# Editing a minibinder against a probable chorismate pyruvate-lyase

The target is a probable chorismate pyruvate-lyase from Hahella.

Target sequence: MFVEEQLRQLHWHHFQRVPQHVLPSPWRDWVLDRGSLTKRLIETSDGDFRVEVISQRNGFPLPTELEALGLTQRQSCIIREVALICFDQPWVYARSIVPNATLSGSARRLAHLGNKPLGAFLFNAPDMERGPLELTQYHNLFKGELIPGEPLSGWGRRSVFYLGDKPLLVCEFFTPRIISHEQCQEAET

Starting binder: MKKTVTRSETVDGTEVTFKLIREDGKVGAAISFIDEDGDLRVQLANGRERDSLDDLTSPDDQTEEDVLVFGQYYPEVIAELLAEVR

Every structure and binding effect described here is a computational prediction, not a measurement.

## 1. F33L

Problem: Could F33L boost the binder's affinity for the target?

Solution: No, it is predicted to reduce binding sharply. In the parent, the best design so far, F33 sits on the third strand against target Q20 and H21. With leucine, no reliable binding arrangement emerges, perhaps because a smaller, nonaromatic side chain covers that pair poorly.

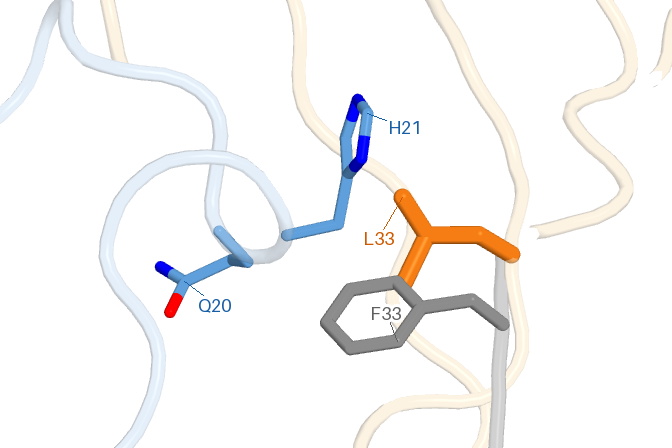
F33L beside target Q20 and H21, with the old side chain gray, the new one orange and target residues blue. Only one of the repeated predictions is pictured each time, with dashes for its possible hydrogen bonds; some don't hold up in repeat predictions, and the text doesn't count them.

## 2. Q43F

Problem: With Q43F, would the binder hold the target more firmly?

Solution: No, it is expected to hold far less firmly. Binder Q43, on the fourth strand, hydrogen-bonds to the backbone of target V18 and Q20 and touches P19 and Q20. Phenylalanine's side chain cannot make those bonds, which may explain why this candidate cannot be placed with confidence.

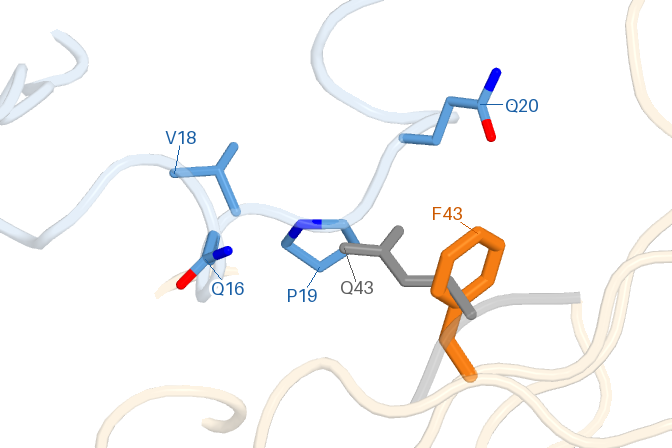
Q43F with target Q16, V18, P19 and Q20.

## 3. G47T

Problem: Weaker or stronger: the binder with G47T?

Solution: Weaker, by prediction. G47 lies in a binder loop that just grazes target Q16. Threonine leaves the binding arrangement uncertain; the loop may need glycine's small size or backbone freedom.

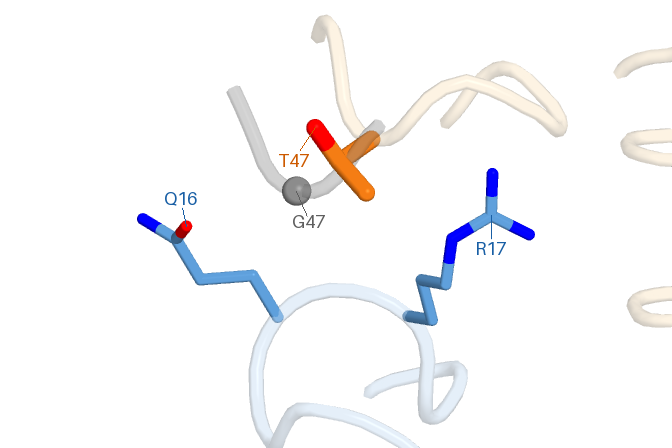
G47T near target Q16 and R17.

## 4. G47L

Problem: Is G47L a gain or a loss for binding?

Solution: Seemingly a large loss, as computed. Leucine replaces the same loop glycine beside target Q16, and again no dependable complex emerges. Both a polar and a hydrophobic replacement fare poorly, suggesting little room for a side chain.

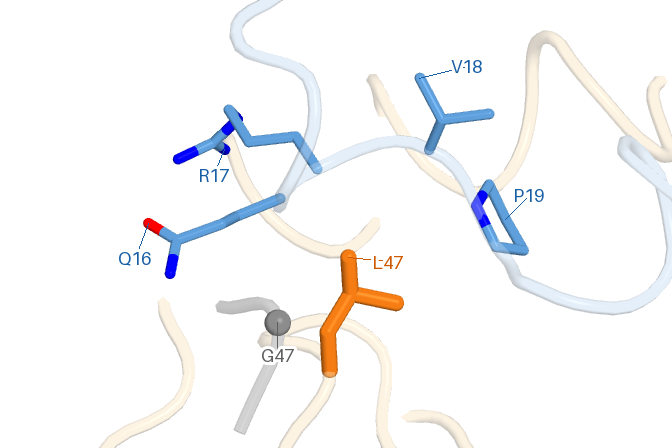
G47L near target Q16, R17, V18 and P19.

## 5. Y73P

Problem: Does Y73P bring stronger binding than the parent's?

Solution: No, predicted binding weakens greatly. Y73, on the binder's first helix, hydrogen-bonds to target H13 and covers V18, P19 and V22. The candidate's placement is uncertain. Proline removes the aromatic ring and may also distort the helix, and these effects cannot be separated here.

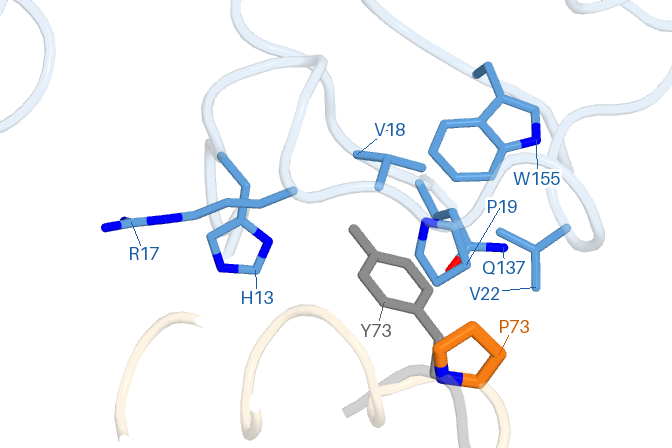
Y73P laid onto the parent's pose, with target H13, R17, V18, P19, V22, Q137 and W155.

## 6. Q72E

Problem: Could Q72E strengthen the interaction?

Solution: Yes, it is predicted to boost binding. Q72, on the first helix, hydrogen-bonds to target H13. Glutamate keeps that bond, rests against H13 and also bonds to target H11, although binder Y73 loses its bond to H13. A carboxylate plausibly suits these histidines, which can donate hydrogen bonds and sometimes carry positive charge. This candidate becomes the parent.

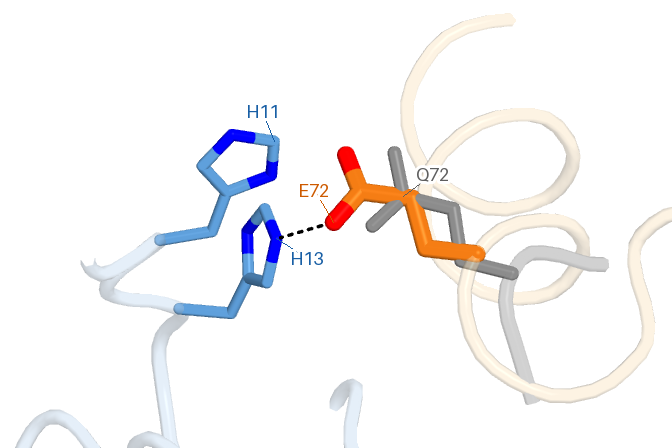
Q72E with target H11 and H13.

## 7. F33K

Problem: Would the binder grip more firmly if it carried F33K?

Solution: No, the modelled grip is far weaker. Lysine replaces the ring lying against target Q20 and H21, and no trustworthy arrangement is found. A flexible, charged chain is probably a poor substitute for that flat surface.

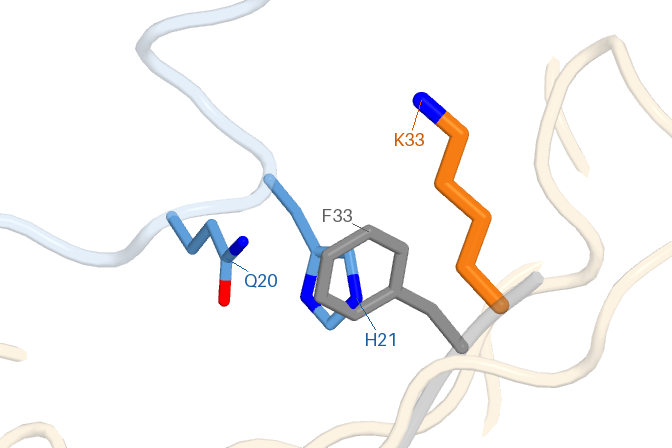
F33K beside target Q20 and H21.

## 8. F33L

Problem: Weaker or stronger: F33L in a parent that now carries E72?

Solution: Weaker, in the prediction. Leucine still touches target H21 but loses Q20. Binder V11 and V16 also lose contact with H21, including V11's backbone hydrogen bond, while binder Y74 gains contact with it. The ring at 33 may help seat H21 against the neighboring strands.

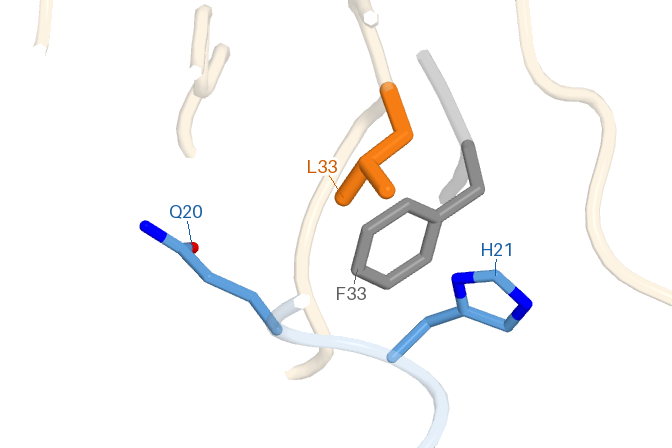
F33L beside target Q20 and H21.

## 9. V11Y

Problem: Would you call V11Y a gain or a loss?

Solution: Seemingly neither; the prediction is a wash. V11, on the binder's first strand, touches target H21 and bonds to it through its backbone. Tyrosine keeps the contact without the bond. Binder T14 also loses H21, and binder E36 loses a hydrogen bond to target S25. These interactions appear dispensable, or else the larger ring compensates. V11 stays.

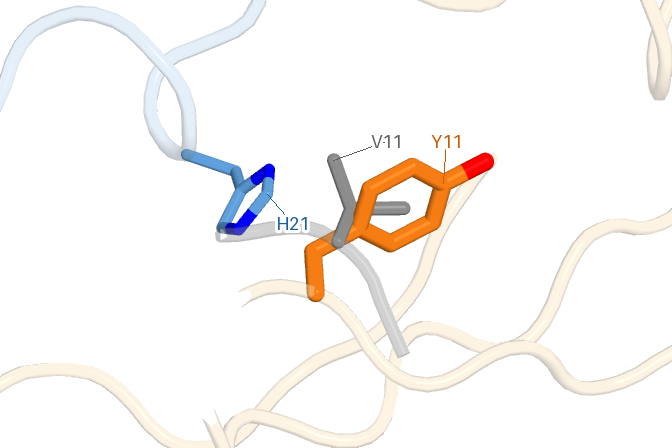
V11Y beside target H21.

## 10. F33W

Problem: Does F33W give stronger binding than the parent's?

Solution: Yes, stronger binding is predicted. Tryptophan lies against target Q20 and H21, as phenylalanine does. Binder V11 loses its backbone bond to H21, and binder E49 its bond to Q20, so the contacts alone do not explain the gain. A broader ring may cover the pair better, consistent with the results for leucine and lysine. The parent now carries Q72E/F33W.

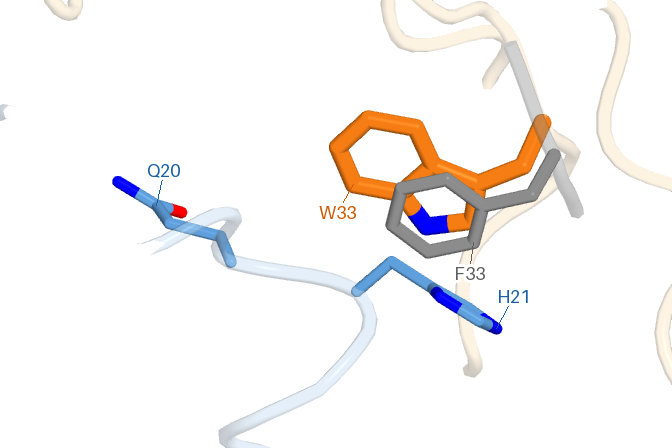
F33W beside target Q20 and H21.

## 11. Q43E

Problem: Could Q43E raise affinity for the target?

Solution: No, it is expected to lower affinity greatly. Glutamate keeps the bond to target Q20's backbone and touches P19 and Q20, but loses the bond to V18's backbone. Elsewhere, binder E49 regains target Q20, binder Y73 reaches target Q137, and binder T14 loses H21. Glutamine can donate a hydrogen bond to a backbone carbonyl, whereas charged glutamate cannot. Together with Q43F, this suggests that the amide matters.

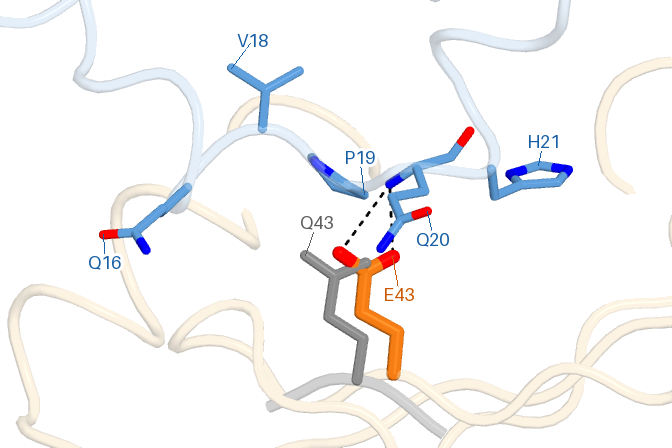
Q43E with target Q16, V18, P19, Q20 and H21.

## 12. E65M

Problem: With E65M, would the binder hold on more firmly?

Solution: No, it is predicted to hold about as firmly as before. E65, on the first helix, lies against target R17 and forms a salt bridge with it, whereas methionine only brushes it. The bridge seems expendable, perhaps because binder D66 also pairs with R17. The parent keeps E65.

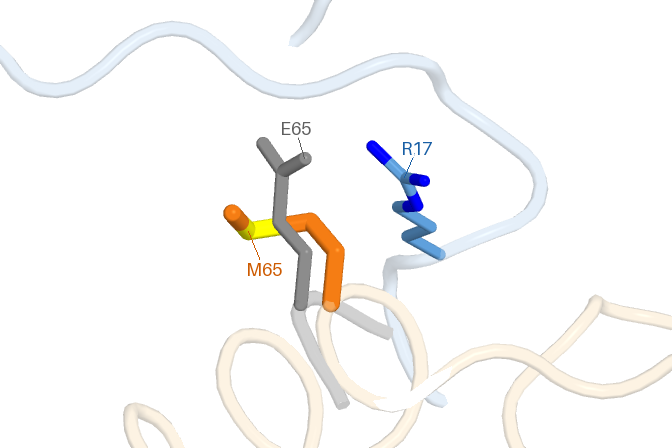
E65M beside target R17.

## 13. I31H

Problem: Weaker or stronger: the binder with I31H?

Solution: Much weaker, as modelled. I31, on the third strand, only skims target P19 and H21. Histidine makes fuller contact with P19, and binder E49 regains its bond to target Q20, but binder Q43 loses both its contact with P19 and its bond to V18's backbone. The polar ring may displace Q43, costing the same bond that Q43E loses.

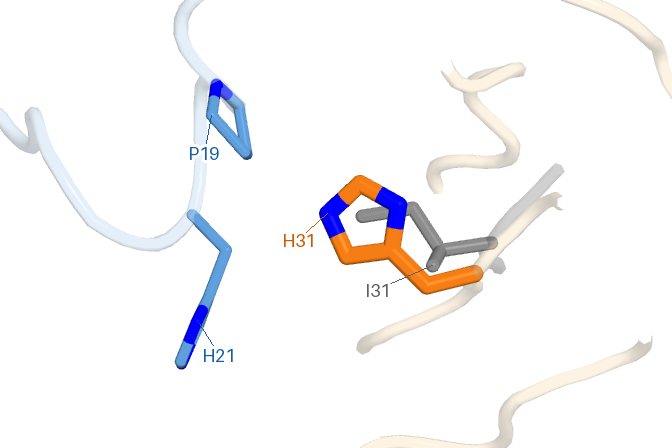
I31H near target P19 and H21.

## 14. F70W

Problem: Does F70W count as a gain or a loss?

Solution: Seemingly a gain, by computation. F70, on the first helix, rests against target P19. Tryptophan keeps this contact and adds a hydrogen bond to the backbone of target R17, while binder E72 settles against target H11. The indole NH offers a donor that phenylalanine lacks, which probably helps. The parent becomes Q72E/F33W/F70W.

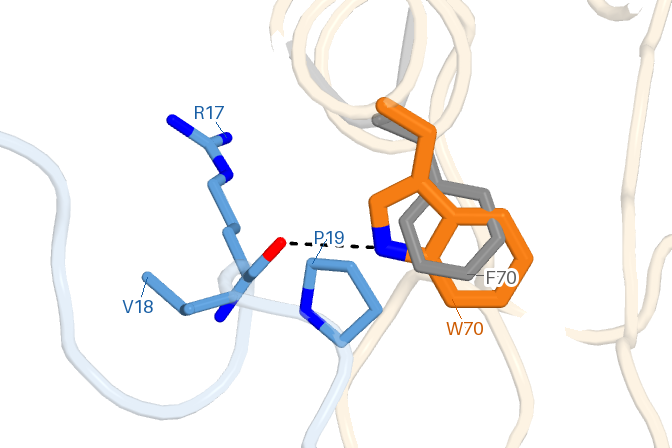
F70W with target R17, V18 and P19.

## 15. V11Y

Problem: Does V11Y strengthen binding with both tryptophans in place?

Solution: No, predicted binding roughly matches the parent's. Either side chain touches target H21. With tyrosine, binder Y74 gains contact with H21 and binder T14 loses it, seemingly an even exchange. V11 stays again.

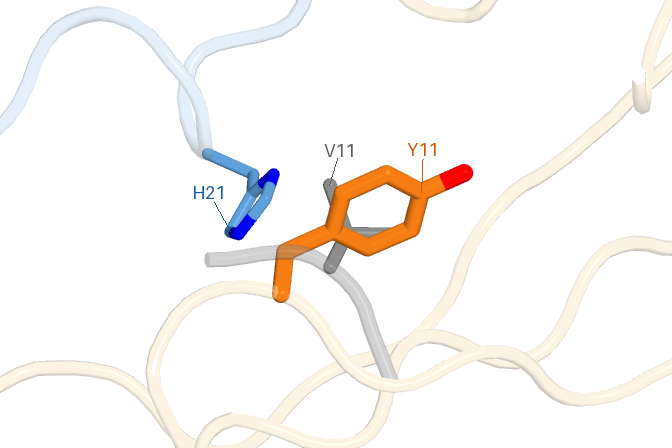
V11Y beside target H21.

## 16. E72K

Problem: Could E72K boost binding?

Solution: No, it is predicted to reduce binding. Lysine still lies against target H11 and H13 and bonds to H11, but loses the hydrogen bond to H13, which binder Y73 takes up. With glutamate outperforming both glutamine and lysine, these histidines appear to prefer a negatively charged acceptor. E72 stays.

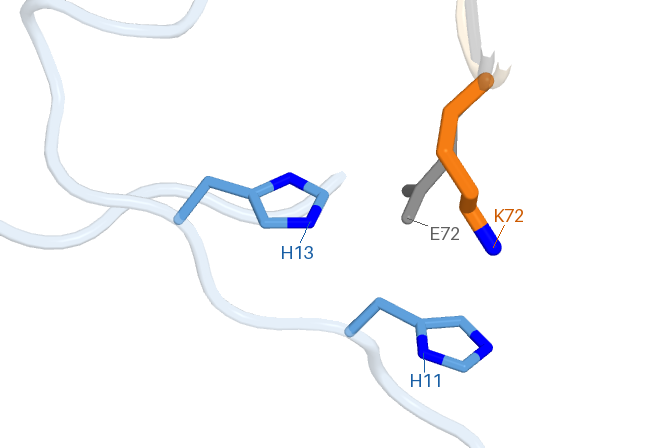
E72K with target H11 and H13.

## What the predictions favor

The best design carries F33W/F70W/Q72E. It is predicted to bind far better than the starting binder, with a confidently modelled interface.

Final binder: MKKTVTRSETVDGTEVTFKLIREDGKVGAAISWIDEDGDLRVQLANGRERDSLDDLTSPDDQTEEDVLVWGEYYPEVIAELLAEVR

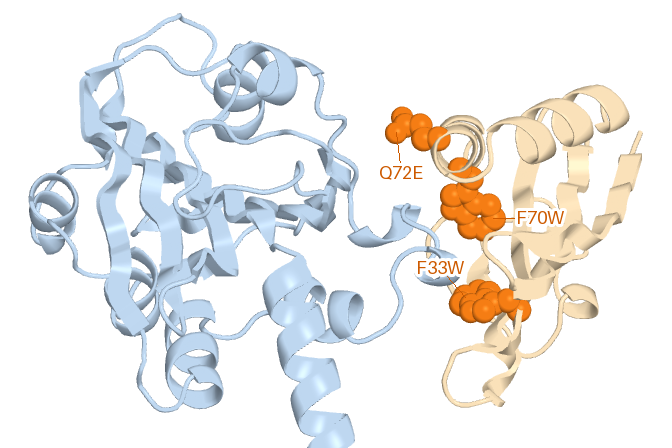
The whole final complex, with the target pale blue, the binder pale orange and the side chains that differ from the start as orange spheres.

The predictions favor a binder that surrounds the target's stretch from H11 to V22 with aromatic rings and well-placed hydrogen bonds. Binder position 33 does best with a broad ring, tryptophan, against target Q20 and H21. Tryptophan at binder position 70 both covers target P19 and bonds to R17's backbone. Binder Y73 lies over target V18, P19, V22 and W155, while binder Y74, never edited, covers P19 and V22 and bonds to H21.

Among the polar positions, the models favor glutamine at 43, bonding to the backbone of target V18 and Q20, and glutamate at 72, engaging target H11 and H13. Glycine is preferred at 47, where the final binder's backbone bonds to that of target Q16.

Binder positions 11 and 65 tolerate the replacements tried, without predicted benefit. The predictions argue against leucine or lysine at 33, phenylalanine or glutamate at 43, threonine or leucine at 47, lysine at 72, proline at 73, and histidine at 31, where a closer contact with the target seems to come at the expense of binder Q43.